The target is an RCK N-terminal domain-containing protein from Bacillota, possibly just one domain of it.

Target sequence: MEKSQEFILVSAPNKAGEEFIRQLIFKRISFVAIANNRVEQERLHELGCTNMILIDTRDEQTWIIPEFPVSKVFLFESSLNLCCRYLRICRTWTTESIYVITHSSNPRLIYKGLGADVVLHTNHHQVSFLISSIVS

Starting nanobody (both chains are numbered sequentially): QVQLQESGGGLVQAGGSLRLSCAASGISISGANMAWYRQTPGKQRERIAIIYANGPPFYVDSVKGRFTISRDDAKNTMYLQMNSLIPEDTAVYYCNLGAFIGGQYRKFWGRGTQVTVSS

Predicted complex (target, then binder):
Amino acid sequence: MEKSQEFILVSAPNKAGEEFIRQLIFKRISFVAIANNRVEQERLHELGCTNMILIDTRDEQTWIIPEFPVSKVFLFESSLNLCCRYLRICRTWTTESIYVITHSSNPRLIYKGLGADVVLHTNHHQVSFLISSIVS
Amino acid sequence: QVQLQESGGGLVQAGGSLRLSCAASGISISGANMAWYRQTPGKQRERIAIIYANGPPFYVDSVKGRFTISRDDAKNTMYLQMNSLIPEDTAVYYCNLGAFIGGQYRKFWGRGTQVTVSS
Repeated sequence: MEKSQEFILVSAPNKAGEEFIRQLIFKRISFVAIANNRVEQERLHELGCTNMILIDTRDEQTWIIPEFPVSKVFLFESSLNLCCRYLRICRTWTTESIYVITHSSNPRLIYKGLGADVVLHTNHHQVSFLISSIVS
Repeated sequence: QVQLQESGGGLVQAGGSLRLSCAASGISISGANMAWYRQTPGKQRERIAIIYANGPPFYVDSVKGRFTISRDDAKNTMYLQMNSLIPEDTAVYYCNLGAFIGGQYRKFWGRGTQVTVSS
């Protein structure tokens, strides 16, 4: 496998994240999905994800730097606590931008403090503009 | 108070070599990920190499095999050995470090050092 290729990481525990992944697949944009458990792994596999990493965000022994270089990271929020754990983990994997996509109004400063570069509030139907941040 | 200072840039003929250094003060680089970026006028900075606290380094294709990133945690310094330089490597080279300070993630940049490769 070419080790020079950077990969976008996506955590998609919600419907907006699933739509984002569908658009990445449709446009043939390479990415790696993060699954927090085997149920999520199976759901992402059924969605069409072929490259996944399984990580238990509560077990630091599973927090292994990927063998590939990580570029941008997109974290779709399902809960504050899970998203914060993902931020702490993924921040150690890249120096590039980390995006948090939230449907809640409250935790922007918390996410920014943990290393999110961009925190976006979005309706679950309006994720296509994020694709522009990848290709431009 | 965290400062990154690049050095080692300059004018060099194509095919030559340079070694860049990034000395950190006000923070230990132990446990941090660090990277080299470069920028040509009118373009965005691009990350060309990253070195992890505990993992293998990574390089973009345009420098792979020619550039080597390394770190010396005891000297609190990161390096970029640049061999077989070509005019397309002409750019300002920036050191980058990210770390948690007081529970908050902070990114730090050096001022940059100019590398000019003449044909």

Every structure and binding outcome here is a computed prediction, and none has been measured.

## Variant 1: N33W + Y105D

In the starting design, our parent, N33 of CDR1 hydrogen-bonds to the backbone of target T92. Y105 of CDR3 rests against target R91 and G115 and makes a backbone-to-backbone hydrogen bond with G113. What do tryptophan and aspartate do here?

Prediction: The variant ranks far lower, with no reliable pose. Added bulk at 33 or the missing ring at 105 could be responsible.

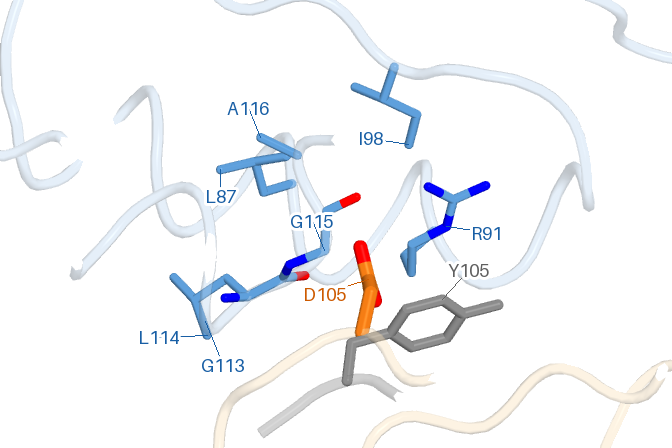
Y105D overlaid on the parent's pose near target R91, G113 and G115, with the old side chain gray, the new one orange and target residues blue. Dashes in these pictures mark polar contacts in a single prediction; the text goes by what most predictions agree on, which may be fewer bonds.

## Variant 2: Y52G + F100L

The binder's Y52, in CDR2, lies against target I65 and W93 and hydrogen-bonds to the W93 backbone. Its F100, in CDR3, contacts target L114. Can smaller residues stand in?

Prediction: Predicted affinity decreases sharply, and placement becomes uncertain. Both changes remove an aromatic ring, plausibly costing hydrophobic contact, but their effects cannot be separated.

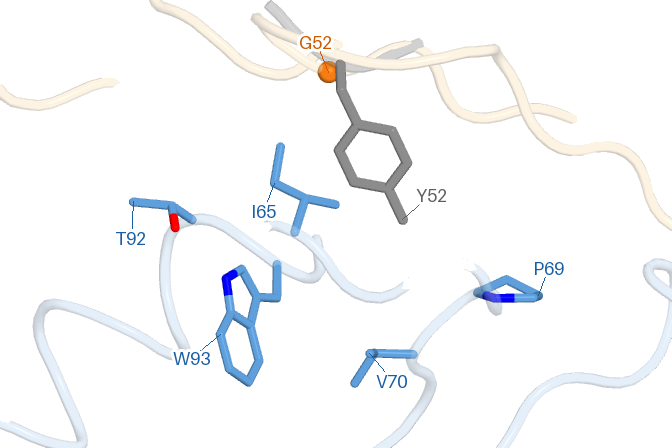
Y52G overlaid on the parent's pose, beside target I65 and W93.

## Variant 3: I50R + Y52F

I50 in the binder's CDR2 touches target T95, while Y52 covers target I65 and W93. How does the interface take a positive charge at 50 and the loss of the hydroxyl at 52?

Prediction: The modelled interface deteriorates badly, leaving no dependable pose. Phenylalanine keeps the ring, so the long, charged arginine is a suspect, though the hydroxyl may also matter.

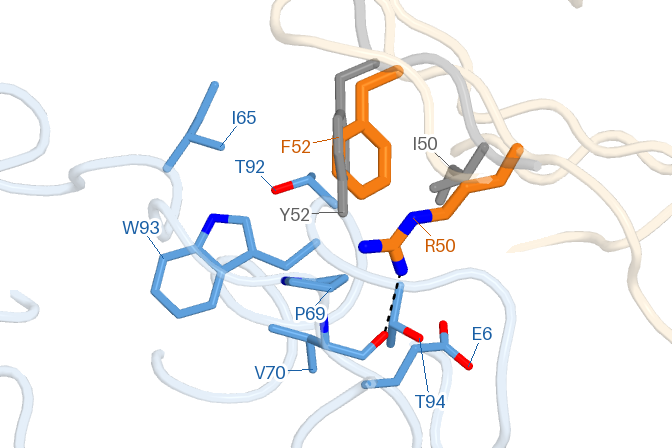
I50R + Y52F, with target I65, W93 and T94 among the residues nearby.

## Variant 4: F58V

The binder's F58 sits against P69 in a target loop. Is a smaller hydrophobic residue enough?

Prediction: This single change is predicted to diminish binding greatly, and the complex has no clear arrangement. Aromatic faces stack well on proline rings, and valine probably lacks the reach and flat surface to do the same.

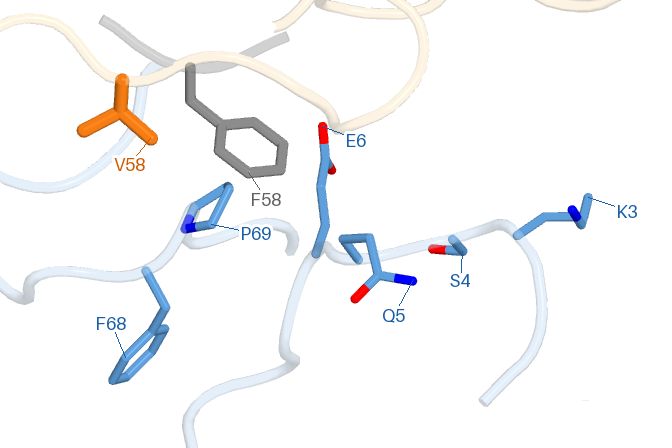
F58V near target F68 and P69.

## Variant 5: Y105N

Binder Y105 meets target R91 and G115, and its backbone pairs with G113. What if asparagine takes its place, with nothing else changed?

Prediction: The design ranks much lower and cannot be placed with confidence. Asparagine has the same backbone groups, which points to the side chain as the loss. A tyrosine ring can lie along an arginine and over a glycine in a way a small amide cannot.

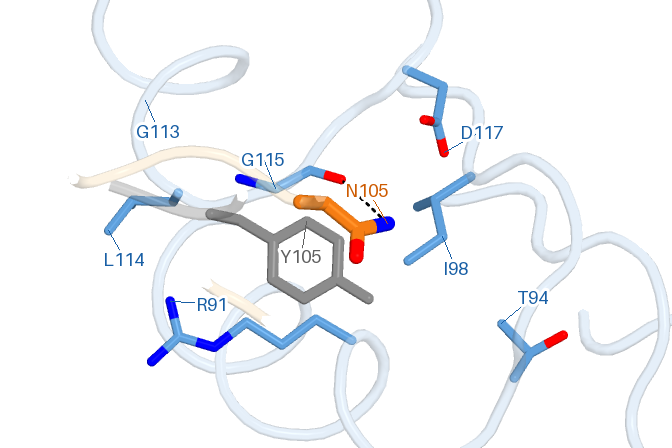
Y105N with target R91, G113 and G115.

## Variant 6: Y105V

Would a nonpolar replacement, valine, suit the patch of target R91 and G115 that binder Y105 covers?

Prediction: Predicted affinity decreases steeply, with no settled pose. Hydrophobicity alone seems insufficient, and the size and flatness of the ring are likely what count.

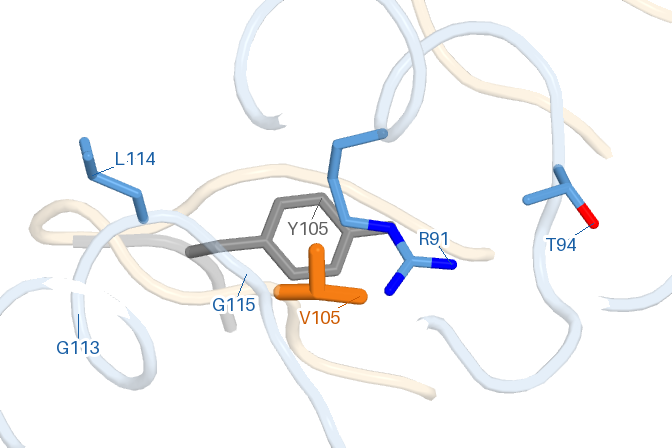
Y105V beside target R91, G113 and G115.

## Variant 7: G103P + Y105K

G103 in the binder's CDR3 only grazes target G113, whereas Y105 leans on target R91 and G115. What follows from a rigid proline and a lysine?

Prediction: The modelled interface deteriorates severely, and no trustworthy pose emerges. Lysine would bring a positive charge toward R91 and proline may distort the loop, but losing the ring could be enough.

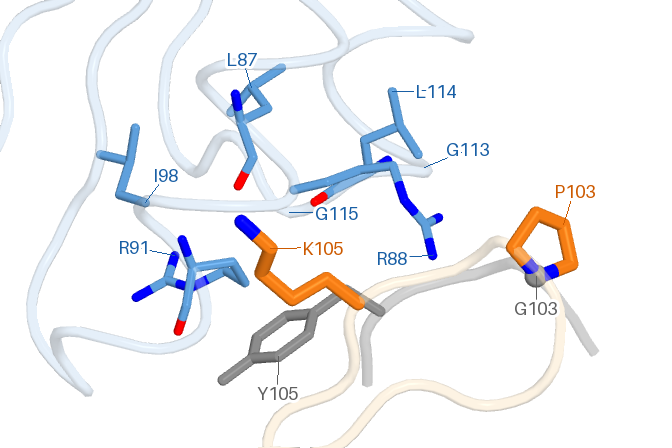
G103P + Y105K overlaid on the parent's pose, near target R88, R91 and G113.

## Variant 8: N33Y + Y105D

Binder N33 bonds to the backbone of target T92, and binder Y105 lies on target R91. Can a tyrosine at 33 work alongside an aspartate that might pair with that arginine?

Prediction: The pair is predicted to diminish binding substantially, and the docking is uncertain. Nothing suggests that charge makes up for the ring. With 105 also changed, we learn little about tyrosine at 33.

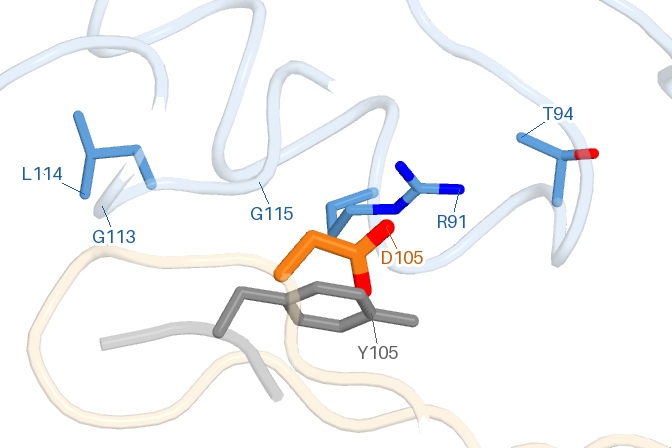
Y105D overlaid on the parent's pose, next to target R91 and G115.

## Variant 9: Y52A + N96Q

Binder Y52 contacts target I65 and W93, while N96 in CDR3 just brushes target T95. What happens when the first shrinks and the second lengthens?

Prediction: This variant ranks lower and lacks a convincing pose. Alanine would leave I65 and W93 largely uncovered, a reasonable explanation, although glutamine may contribute.

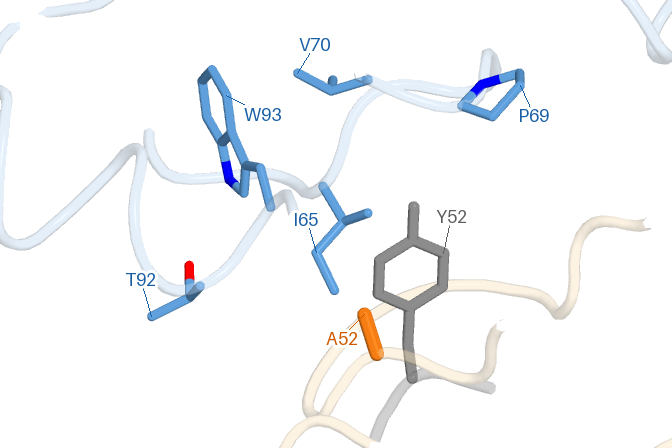
Y52A overlaid on the parent's pose, facing target I65 and W93.

## Variant 10: N33V

The binder's N33 offers a hydrogen bond to the backbone of T92, in a target helix. What comes of swapping it for valine, similar in size but nonpolar?

Prediction: Predicted affinity increases. V33 nestles against T92, and the binder's framework residue Y37 gains packing on target T95. A compact hydrophobic contact may be worth more here than a hydrogen bond that requires stripping water from an amide. N33V is carried forward in the new parent.

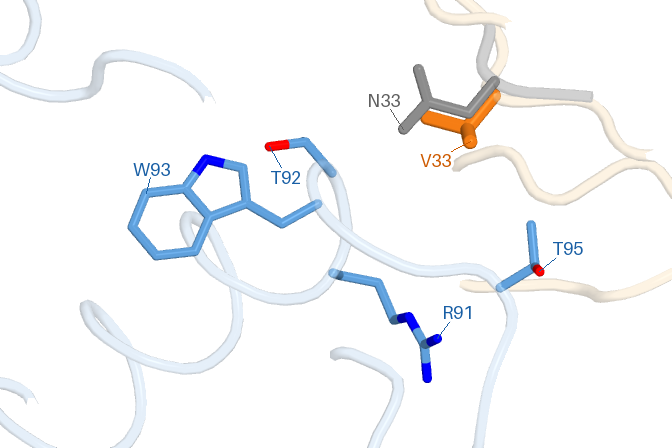
N33V alongside target T92, W93 and T95.

## Variant 11: A35G

A35, in the binder's CDR1, presses its methyl group against target T95. Does that methyl matter?

Prediction: Removing it is predicted to diminish binding. G35 hardly reaches T95, so glycine probably leaves a small gap, and it may also loosen the backbone. The parent keeps A35.

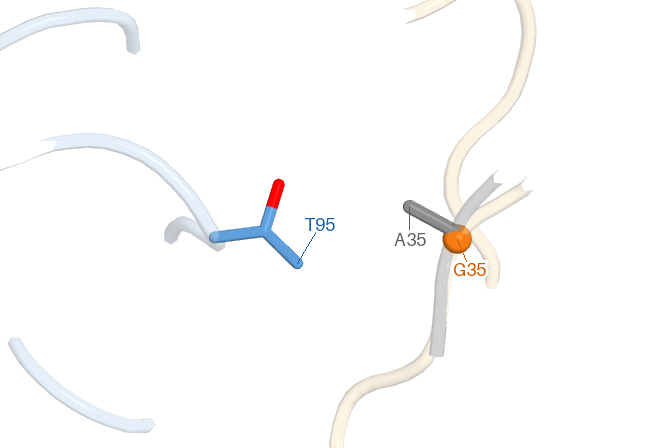
A35G opposite target T95.

## Variant 12: Q104Y + Y105M

Binder Q104 skims target G113. In the current parent, Y105 touches target R91, L114 and G115 and keeps its backbone bond to G113. Can the tyrosine move one place over, with methionine filling in?

Prediction: The variant ranks far below the parent, without a credible pose. A neighbouring ring would probably point elsewhere, and flexible methionine may be a poor substitute, though neither change is tested alone.

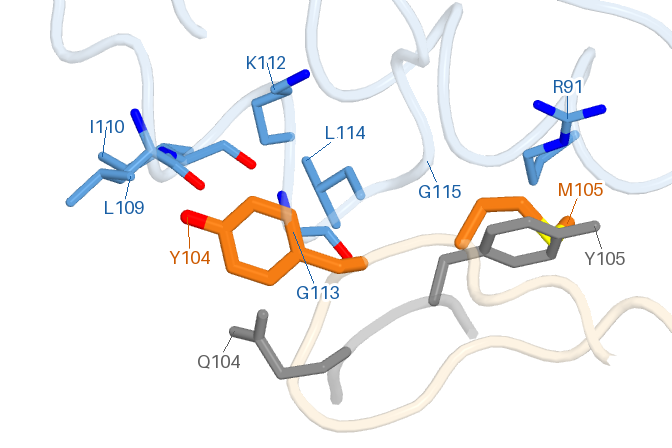
Q104Y + Y105M overlaid on the parent's pose, near target R91, G113, L114 and G115.

## Variant 13: N54I + N96A

Two binder asparagines make only glancing contact: N54 in CDR2 with target I65, and N96 with target T95. How do nonpolar replacements fare?

Prediction: The modelled interface deteriorates markedly. I54 still scarcely meets I65, and A96 has no consistent target contact. Binder Q104 gains packing on G113, but binder I50 loses T95 and binder K107 loses its salt bridge to target D117. These indirect losses suggest a shifted fit, which either change could cause.

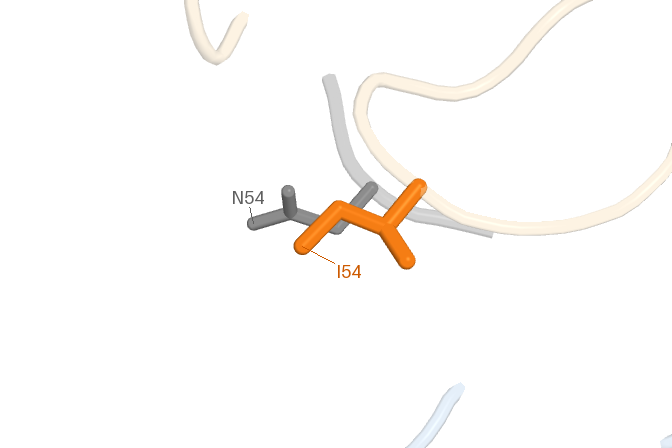
N54I, with no target residue close enough to be drawn.

## Variant 14: A32L + F100Y

A32 in the binder's CDR1 has no stable contact with the target, while binder F100 now lies against target R91 and L114. What do a larger aliphatic side chain and an added hydroxyl bring?

Prediction: Predicted affinity increases strongly. Y100 stays on L114 and hydrogen-bonds to its backbone, though it no longer packs against R91. L32 makes no lasting target contact.

Elsewhere, binder V33 extends its packing to target W93 and T94, and binder N96 hydrogen-bonds to T95, while binder A35 and Y37 lose their T95 contacts. The new bond from Y100 is an appealing explanation, but L32 could help by shaping CDR1. Both changes join N33V in the parent.

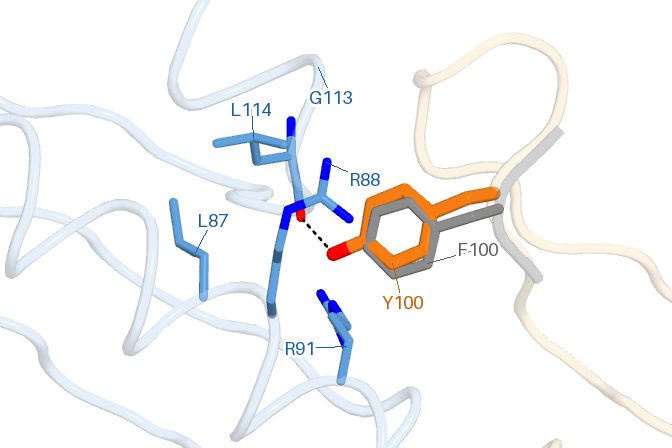
F100Y near target R88, R91 and L114.

## Variant 15: Y105S

In this parent, binder Y105 still covers target R91 and G115 and pairs its backbone with G113. Can serine, with a hydroxyl but no ring, do the job?

Prediction: The design ranks much lower, and its pose is unresolved. As with asparagine and valine, the likely cause is the loss of a broad surface against R91 and G115.

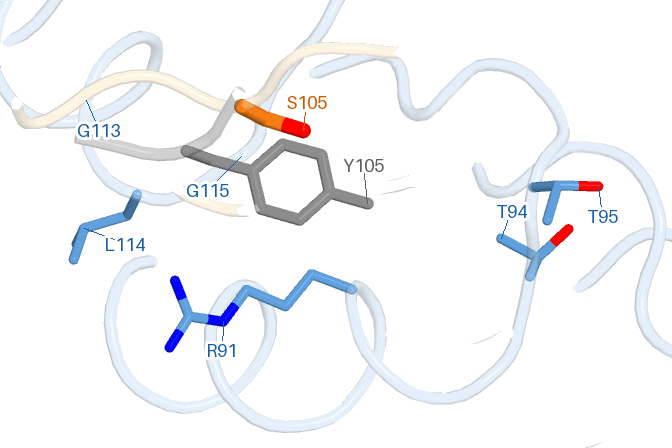
Y105S with target R91, G113 and G115.

## Variant 16: Y100F + G103D

Binder Y100 packs against target L114 and bonds to its backbone, and binder G103 lightly touches target G113 and L114. What if phenylalanine returns at 100 and aspartate replaces the glycine?

Prediction: Together they are predicted to diminish binding greatly. F100 contacts target R88, R91 and L114, and D103 forms a salt bridge with R88, but the hydrogen bond to L114 is gone. That loss may outweigh the new ion pair, or the loop may need glycine's flexibility.

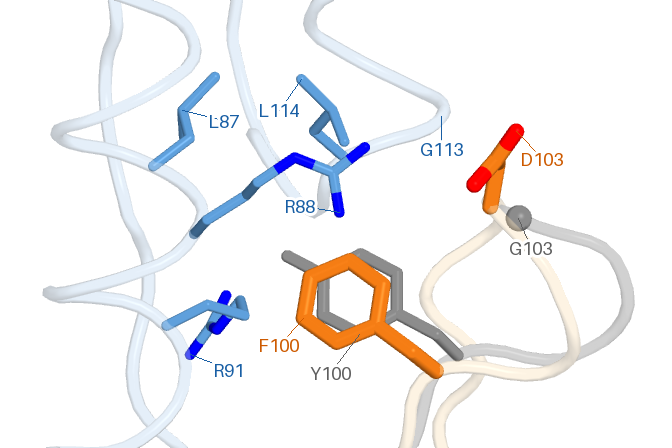
Y100F + G103D near target R88, R91 and L114.

## What the predictions favor

The best design is variant 14, carrying A32L + N33V + F100Y. It ranks far above the start and has a confidently modelled interface.

Final sequence: QVQLQESGGGLVQAGGSLRLSCAASGISISGLVMAWYRQTPGKQRERIAIIYANGPPFYVDSVKGRFTISRDDAKNTMYLQMNSLIPEDTAVYYCNLGAYIGGQYRKFWGRGTQVTVSS

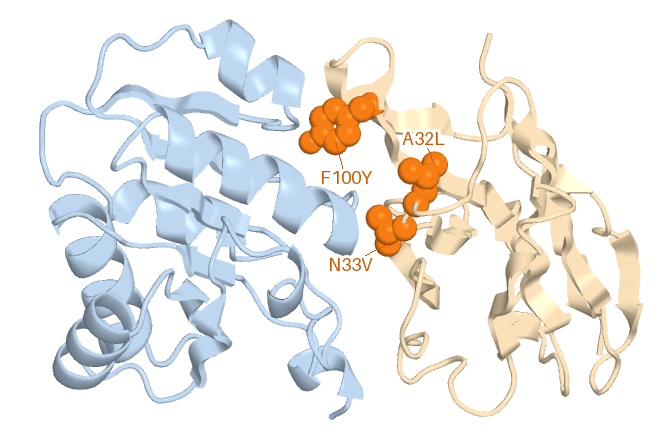
The final complex, target pale blue and binder pale orange, with side chains that differ from the start as orange spheres.

The predictions favor aromatic rings on the binder: Y105 over target R91 and G115, F58 against the target's E67–P69 loop, and Y52 on target I65 and W93. Single changes support the first two, while Y52 was only changed in pairs. They also favor compact, nonpolar valine at 33, facing target T92–T94, and alanine over glycine at 35. Tyrosine at 100, bonded to the L114 backbone, is favored in combination with L32.

Polar contacts complete the modelled interface. Binder R47 pairs with target E6 and hydrogen-bonds to T94 and the V70 backbone. Binder Y37 bonds to target E96, N96 to target T95, and K107 to target D117 and the T95 backbone. Of these, only N96 was varied, and never alone.

The predictions argue against giving up those rings, and against assuming that a new charge will compensate: even a modelled salt bridge to target R88 came in a much lower-ranked design.